# Minibinder recognition of a bacterial PIN domain-containing protein

The target, a bacterial PIN domain-containing protein or one domain of it: MNYLIDTQILIWYQLNSSKLGPGVLALINNRKNIVQISQISLFEIAIKQKLGKLPELDITVDALTGLIRQDDFNLLDLKTKHINAYANIPLLPNHRDPFDRLLLATAFSENMPIVSADENFALYPPQIQLIANR

The starting minibinder, 92 residues long: MDKEIEEIAKVFKKMSKEEKIEALRELNELLEKFKKLPGEEADRQVYILGKLRRKLALRGPVQDEAMNPSVPPIDSEKAKKIIEMAKKLLKQ

This is the structural model for those sequences.
């Protein structure tokens, strides 16, 4: 089954973080699943690295894509249909992050669940299939 | 297992750049070997080696070179030690 993981889930997985819930860890480590990673998450990581907000992940984005492929994750290209689906994602008063919203649009347009620890993702319509970090 | 991974990481951190590159190359080769195998035991081995690889590979330049197929292998006793420690971890 295909699952989109959000940027924070990807970071925690790369860091072997105990913040990654055991259910999500089992989902990611099940080799029958296809874990999808959006290029938007790579851009967000590049921004965090430039700002000095991610010192514990001290590798280039190119090296990170190599690790992603070695883990047999799929790096999902950003497509026009993902961007078009952004218009379908409602604006919530306190959740306006364009990276998060584009990830939701990607999951929606690809008809796949999104894995996240962000409680705000639970506020979107039932058409957004959330797998909470547990 | 996390304690054993930390001990491997301590040995790895003391190694030269060239030795680190070789250790990661050999670890990547070992990991790819188990990825070709089916079954629950191979799943466990892939999980353990993947966790170790992520612990060791956070230094970008070394990981970039370890993934370059044009970089020739070297004979390193310290890299072999890392692989022997990783294999012991799999047997637990």
């Amino acid at each position: 089954m295909n699952y989109l993981i959000d940027t924070q889930i990807l970071i925690w997985y790369q860091l072997n973080s105990s913040k990654l819930g055991p259910g999500v860890l089992a989902l990611i480590n099940n080799r029958k699943n296809i874990v999808q990673i959006s290029q938007i998450s790579l851009f967000e990581i590049a921004i965090k690295q430039k700002l000095g907000k991610l010192p514990e992940l001290d590798i280039t984005v190119d090296a990170l894509t190599g690790l992603i492929r070695q883990d047999d994750f799929n790096l999902l290209d950003l497509k026009t249909k993902h961007i078009n689906a952004y218009a379908n994602i409602p604006l919530l008063p306190n959740h306006r992050d364009p990276f998060d919203r584009l990830l939701l649009a990607t999951a929606f347009s690809e008809n796949m669940p999104i894995v996240s620890a962000d409680e705000n993702f639970a506020l979107y319509p039932p058409q957004i299939q959330l797998i909470a970090n547990r | 297992m996390d304690k054993e991974i930390e001990e491997i990481a301590k040995v790895f951190k003391k190694m030269s750049k060239e030795e680190k590159i070789e250790a990661l190359r050999e670890l990547n080769e070992l990991l790819e070997k188990f990825k070709k195998l089916p079954g629950e035991e191979a799943d466990r081995q892939v999980y353990i080696l993947g966790k170790l690889r992520r612990k060791l590979a956070l230094r970008g330049p070394v990981q970039d070179e370890a993934m370059n197929p044009s970089v020739p292998p070297i004979d390193s006793e310290k890299a072999k030690k890392i692989i022997e420690m990783a294999k012991k971890l799999l047997k637990q």

The site combines nonpolar target residues, including L15, A63 and L67, with polar ones such as Y13, N16 and Q70, the basic R31 and the acidic D71 and D72. The binder meets it mainly through helices 2, 3 and 4. Every structure, gain, loss and neutral effect described here is a computational estimate, not a measurement.

Each trial makes replacements in the baseline, the best design so far. Residues belong to the binder unless labelled as the target's.

## Trial 1: R53G, A57E and D64E

R53 hydrogen-bonds to target Q70 and pairs with target D71, while A57 and D64 rest against target L67 and A63, respectively. The variant is predicted to be a worse binder and is set aside.

G53 makes no lasting contact. E57 still meets target L67, but E64 lies near target D62. A lost salt bridge and added repulsion may both contribute.

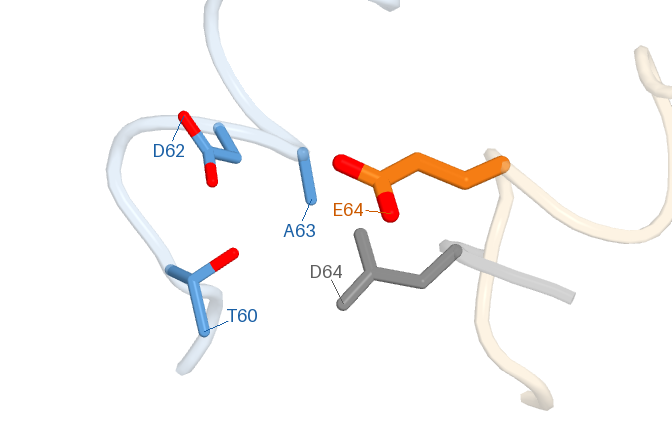
D64E with target T60, D62 and A63; the old side chain is gray, the new one orange and target residues blue. Each close-up shows one of several predicted models, with close polar atoms joined by dashes; the description keeps to bonds found in a majority of the models.

## Trial 2: K51E, R59K and M67Q

K51 lies against target N16 and bonds to it through its backbone, R59 has no steady partner, and M67 covers target G66. Introduced into the baseline, the replacements produce a computed loss in binding and are dropped.

E51 and Q67 preserve the old contacts, and K59 grazes target D58 and I59. Contacts do not explain the loss, though charge reversal near an acidic site might.

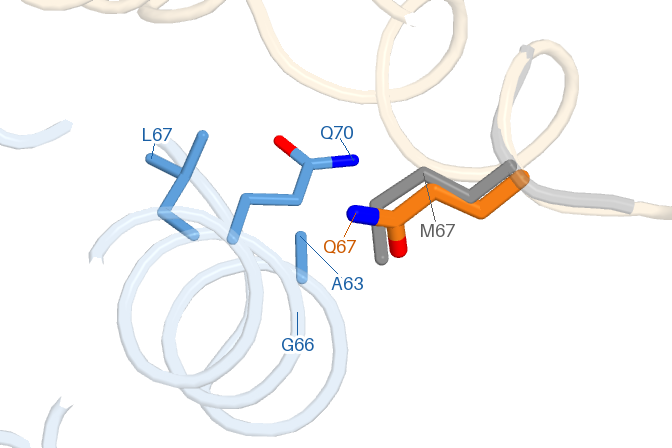
M67Q with target A63, G66, L67 and Q70.

## Trial 3: R59K and M67Q

The unpartnered R59 and M67, over target G66, are replaced again, now with K51 intact. The binder is expected to hold the target about equally well, and the baseline stands.

K59 and Q67 behave as before. The comparison isolates K51E as the liability in trial 2, probably through longer-range electrostatics.

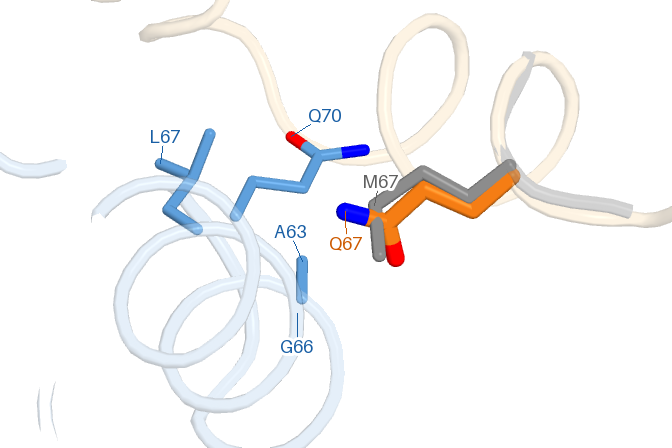
M67Q beside target A63, G66, L67 and Q70.

## Trial 4: L58Q and D64L

L58 makes a hydrophobic contact with target L15, and D64 sits against target A63. The modeled complex suggests that the replacements loosen binding, so neither is kept.

L64 reaches target I59, A63 and L67, but Q58 disengages and the binder shifts, separating Y47 from target L25 and K51 from target N16. New nonpolar packing apparently cannot offset what is lost along helix 3.

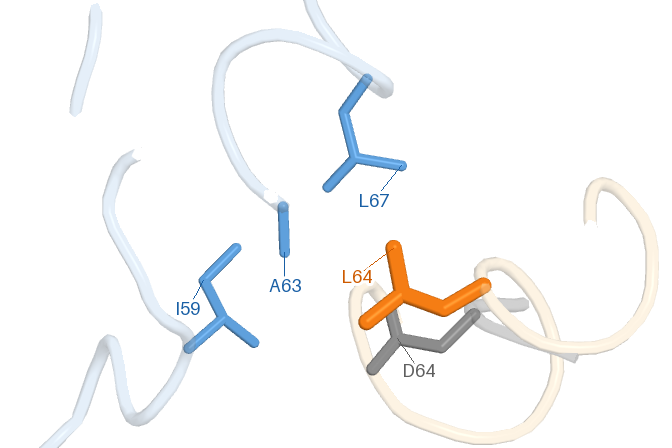
D64L with target I59, A63 and L67, the old binder superimposed on the new pose.

## Trial 5: Q63Y and N68L

Q63 leans on target L67, while the loop residue N68 has no stable contact. Predicted affinity after the replacements is essentially unchanged, and the baseline stays.

Y63 and L68 only brush target Q70, and M67 leaves target G66. The more hydrophobic side chains seem to find little surface to bury.

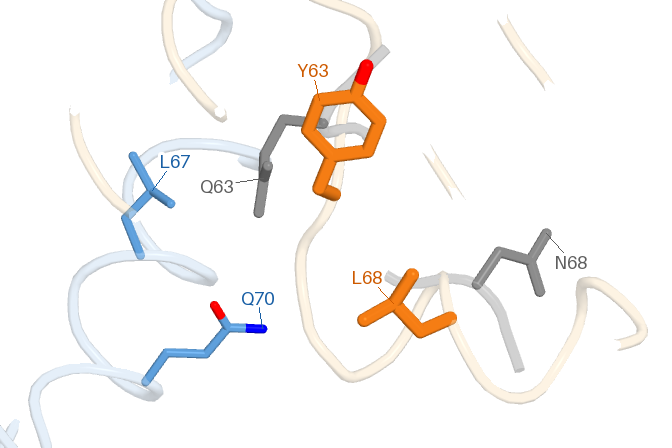
Q63Y and N68L with target L67 and Q70.

## Trial 6: G39Q and G60N

Both loop glycines lie at the margin, G39 near target R31 and G60 near target D58 and I59. The change is computed to be neutral and is not adopted.

Q39 lies along target R31 and hydrogen-bonds to its backbone, but D43 and V46 lose their hold on that arginine, and K35 its packing against target D72. N60 finds no partner. The gains and losses plausibly cancel.

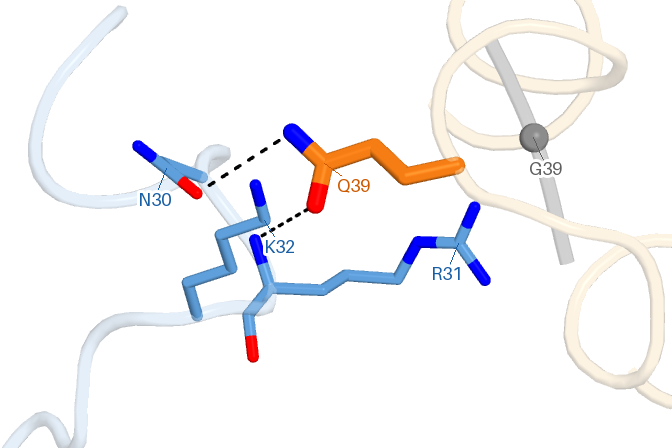
G39Q with target N30, R31 and K32.

## Trial 7: N28Q and M67Q

N28, in helix 2, scarcely reaches target Q70, and M67, in helix 4, covers target G66. Together the replacements produce a predicted gain in binding, and the variant becomes the baseline.

Q28 settles against target Q70, Q67 hydrogen-bonds to the backbone of target A63, and D64 gains a bond to target T60. Since M67Q was neutral alongside R59K, the extra methylene of Q28 may matter, though it is not tested alone.

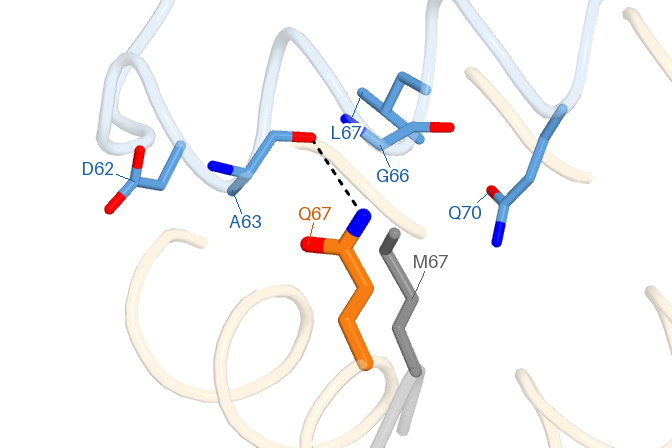
M67Q with target D62, A63, G66, L67 and Q70.

## Trial 8: F34D and Q67K

F34 skims target R31, and Q67 bonds to the backbone of target A63. With both replaced, the binder is expected to bind far worse, and the baseline is retained.

No reliable complex emerges, so new contacts cannot be assigned. Aspartate may deprive helix 2 of hydrophobic support, or lysine may suit position 67 poorly.

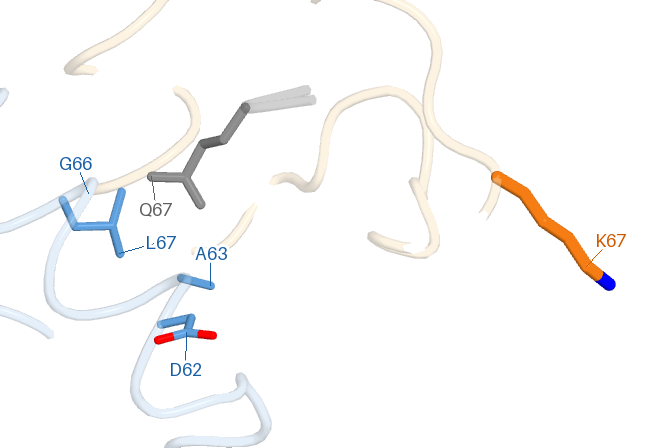
Q67K with target D62, A63, G66 and L67, the variant superimposed on the earlier pose.

## Trial 9: E29K, L37K and R59S

E29 has no steady target contact, L37 bonds through its backbone to target R31, and R59 now grazes target D58 and I59. Modeling suggests tighter binding, and all three replacements enter the baseline.

K37 keeps the backbone bond, while K29 and S59 have no lasting partners, so direct contacts offer no explanation. A more positive binder may better complement the acidic site, consistent with the effect of K51E.

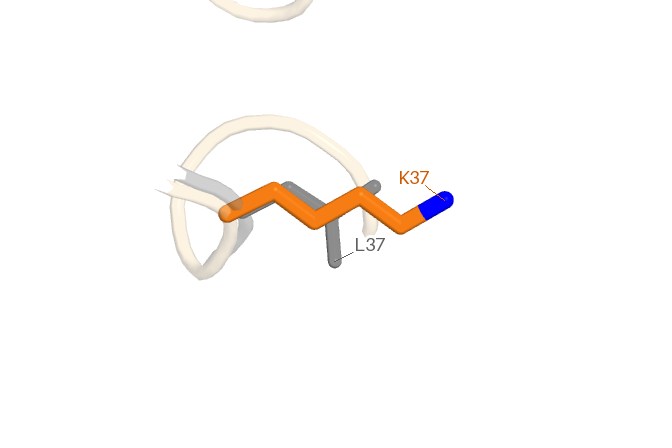
L37K, with no target residue close enough to be drawn.

## Trial 10: D43I and R54M

D43 forms a salt bridge with target R31. R54 pairs with target D71, hydrogen-bonds to target Y13 and N16, and lies against target Y13 and Q14. Computed affinity after the replacements is greatly reduced, and both are discarded.

The variant cannot be placed with confidence. Nonpolar side chains cannot reproduce these charged and polar interactions, which probably anchor helix 3, though the two effects are not separated.

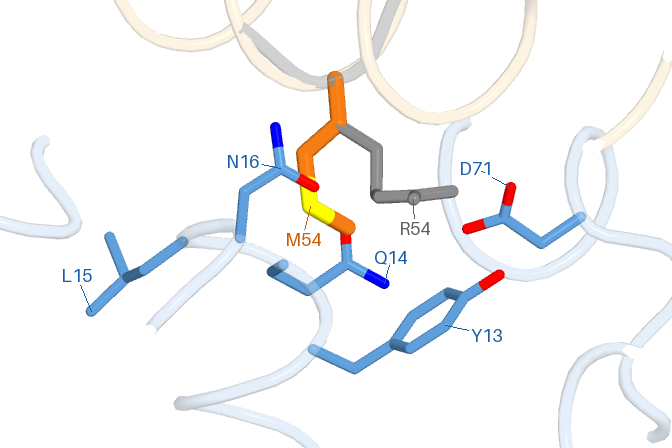
R54M with target Y13, Q14, L15, N16 and D71, the variant superimposed on the earlier pose.

## Trial 11: F34I and Y47M

F34 lies at the edge of target R31, and Y47 rests on target L25 and N29. The variant is predicted to be a better binder and becomes the baseline.

I34 remains peripheral, and M47 keeps only the contact with target N29, leaving the gain unexplained by contacts. Unlike aspartate, isoleucine keeps position 34 hydrophobic, which may matter to the binder's own fold.

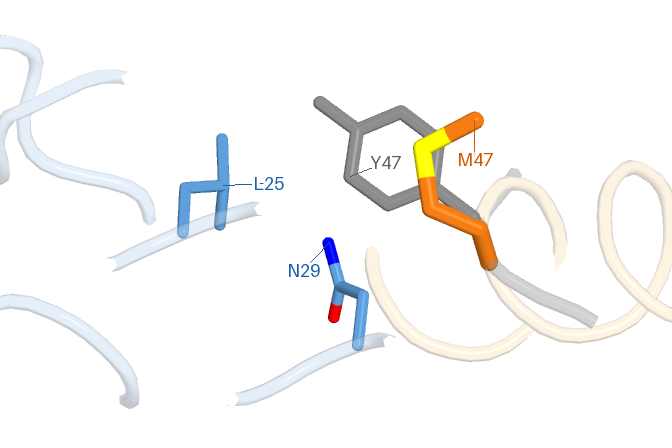
Y47M with target L25 and N29.

## Trial 12: R53L and A57R

R53 engages target Q70 and D71, while A57, a helical turn away, touches target L67. The replacements produce a modeled loss in binding and are not carried forward.

L53 disengages. R57 retains target L67, hydrogen-bonds to target Q14 and pairs with target D71, but R54 loses its bridge to that aspartate, and Q63 and D64 lose interactions with target A63. The relocated arginine may compete with R54 instead of standing in for R53.

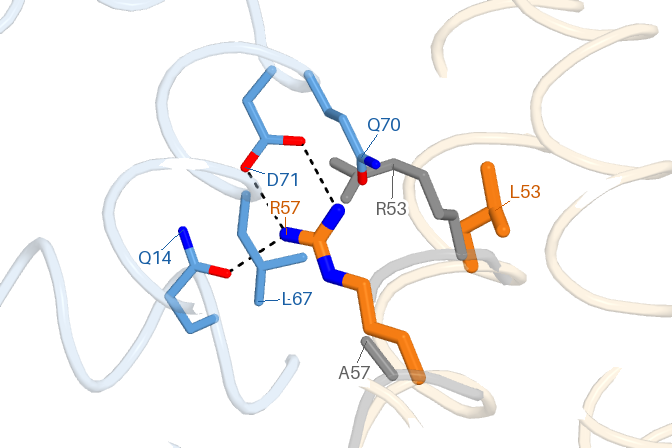
A57R and R53L with target Q14, L67, Q70 and D71.

## Trial 13: K35R and D43A

K35 pairs with target D72 and hydrogen-bonds with target R31 and Q70, while D43 pairs with target R31. With these replacements, binding is expected to be far weaker, and the baseline stands.

R35 keeps the hydrogen bonds, but both salt bridges disappear and V46 leaves target R31. A new backbone bond from G39 to that arginine appears insufficient. Both variants lacking D43 fare very poorly, which implicates it without isolating it.

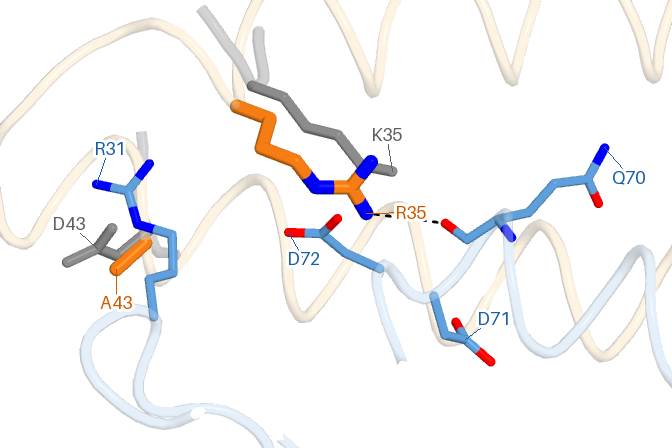
K35R and D43A with target R31, Q70, D71 and D72.

## Trial 14: Q63W and D64N

Q63 now contacts target A63, L67 and Q70, and D64 hydrogen-bonds to target T60 and the backbone of target A63. The modeled complex points to looser binding, so the pair is dropped.

W63 spreads across target A63, G66, L67 and Q70, while N64 bonds to target D62. Q67 trades its current backbone partner, target D62, for target Q70, against which R53 no longer packs. Broader coverage seems a poor exchange for the existing polar network.

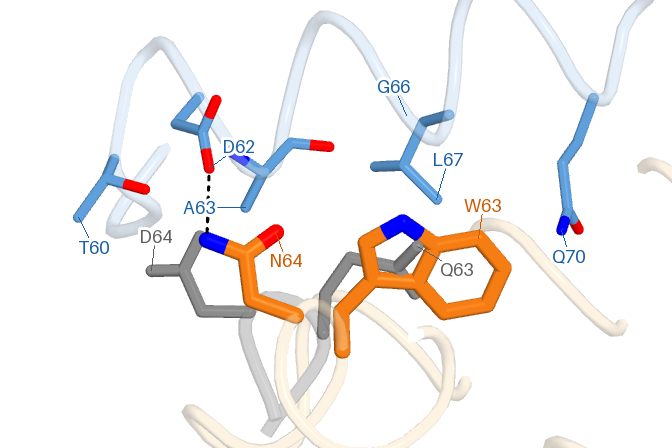
Q63W and D64N with target T60, D62, A63, G66, L67 and Q70.

## Trial 15: Q28L, R54F and L58M

Q28 touches target Q70, R54 links target Y13, Q14, N16 and D71, and L58 now nestles among target L15, L57 and I59. Predicted affinity falls sharply, and the replacements are rejected.

No dependable binding geometry is found. As in trial 10, a nonpolar residue replaces R54, making the loss of its guanidinium group a likely cause, although the other replacements may contribute.

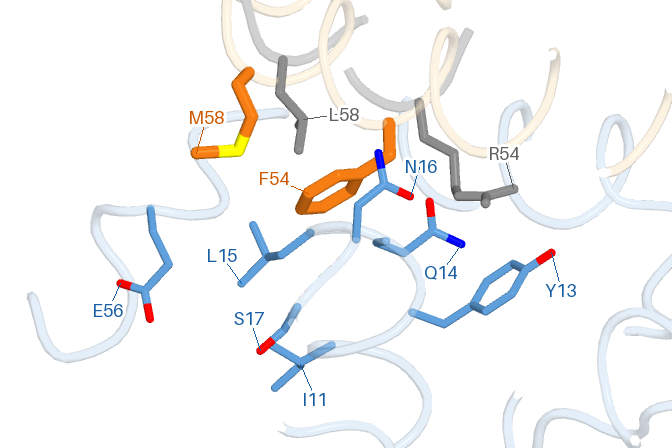
R54F and L58M with target Y13, Q14, L15, N16 and their neighbors, the variant superimposed on the earlier pose.

## Trial 16: Q28N, K33R and Q67D

Q28 rests on target Q70, K33 has no steady partner, and Q67 bonds to the backbone of target D62. The variant is computed to be a worse binder and is not kept.

N28 hardly reaches target Q70, R33 stays unengaged, D67 bonds to target Q70 instead, and L58 loses target L57. Shorter side chains at 28 and 67, and the added negative charge, are plausible causes.

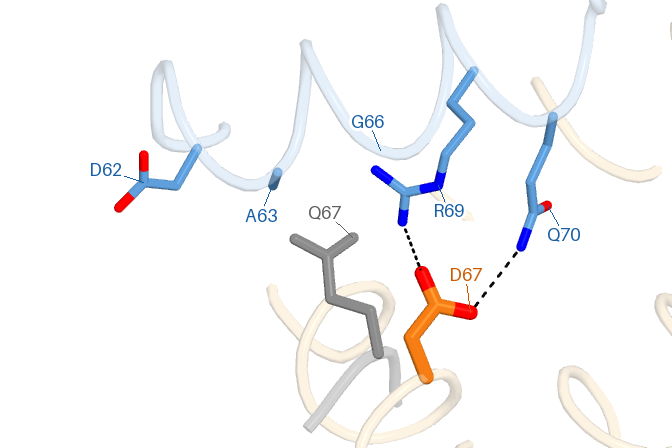
Q67D with target D62, A63, G66, R69 and Q70.

## Trial 17: R53K and Q63N

R53 and Q63 both hydrogen-bond to target Q70; R53 also pairs with target D71, and Q63 covers target A63 and L67. The replacements produce a predicted loss in binding, leaving the baseline in place.

K53 keeps the hydrogen bond but not the salt bridge, and N63 only skims the surface. D64 and Q67 lose their bonds to target T60 and D62, respectively. Preserving charge or functional group is apparently not enough when reach and shape change.

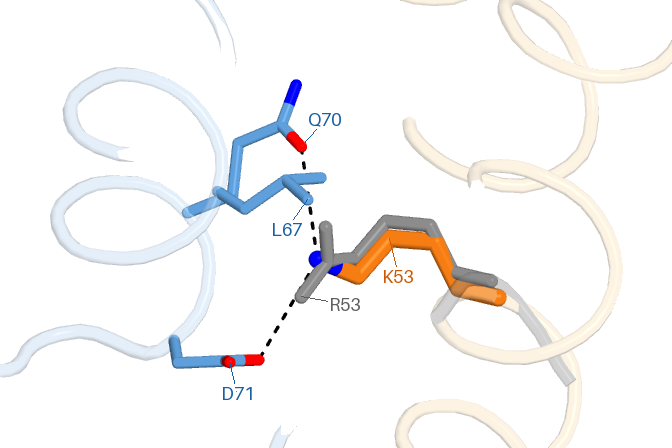
R53K with target L67, Q70 and D71.

## The final design

The best design comes from trial 11 and carries N28Q, E29K, F34I, L37K, Y47M, R59S and M67Q. It is predicted to bind far better than the starting design, with a confidently modeled interface.

Its sequence: MDKEIEEIAKVFKKMSKEEKIEALRELQKLLEKIKKKPGEEADRQVMILGKLRRKLALSGPVQDEAQNPSVPPIDSEKAKKIIEMAKKLLKQ

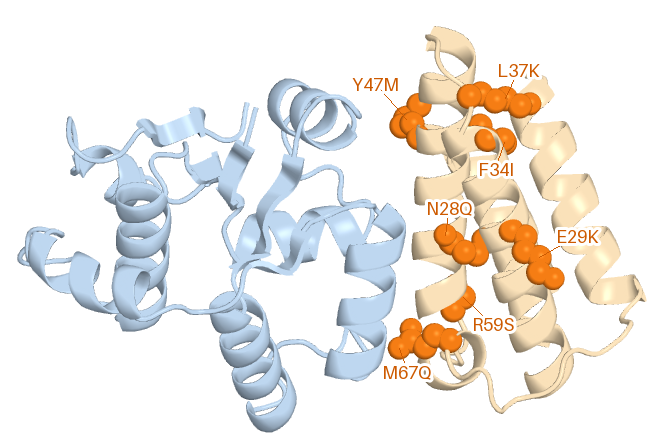
The whole final complex, with the target pale blue, the binder pale orange and side chains that differ from the start as orange spheres.

## What the target wants from a binder

The predictions favor precisely placed charges: K35 against target D72, D43 against target R31, and arginines at 53 and 54 against target D71. R53 also engages target Q70, and R54 reaches target Y13, Q14 and N16. Beside them, nonpolar L58 suits target L15, L57 and I59, and the small A57 fits against target L67.

Around this core, they favor glutamines at 28 and 63 for target Q70, aspartate at 64 for target T60 and A63, and glutamine at 67 for the backbone of target D62. Positions 34 and 47 accommodate nonaromatic hydrophobic residues, and extra positive charge at the periphery may help.

They disfavor glutamate at 51, removal of the salt-bridging residues, shortened glutamines, and added bulk that displaces hydrogen bonds. Most of these preferences are inferred from grouped replacements, but together they suggest that a new contact is seldom worth the loss of an established one.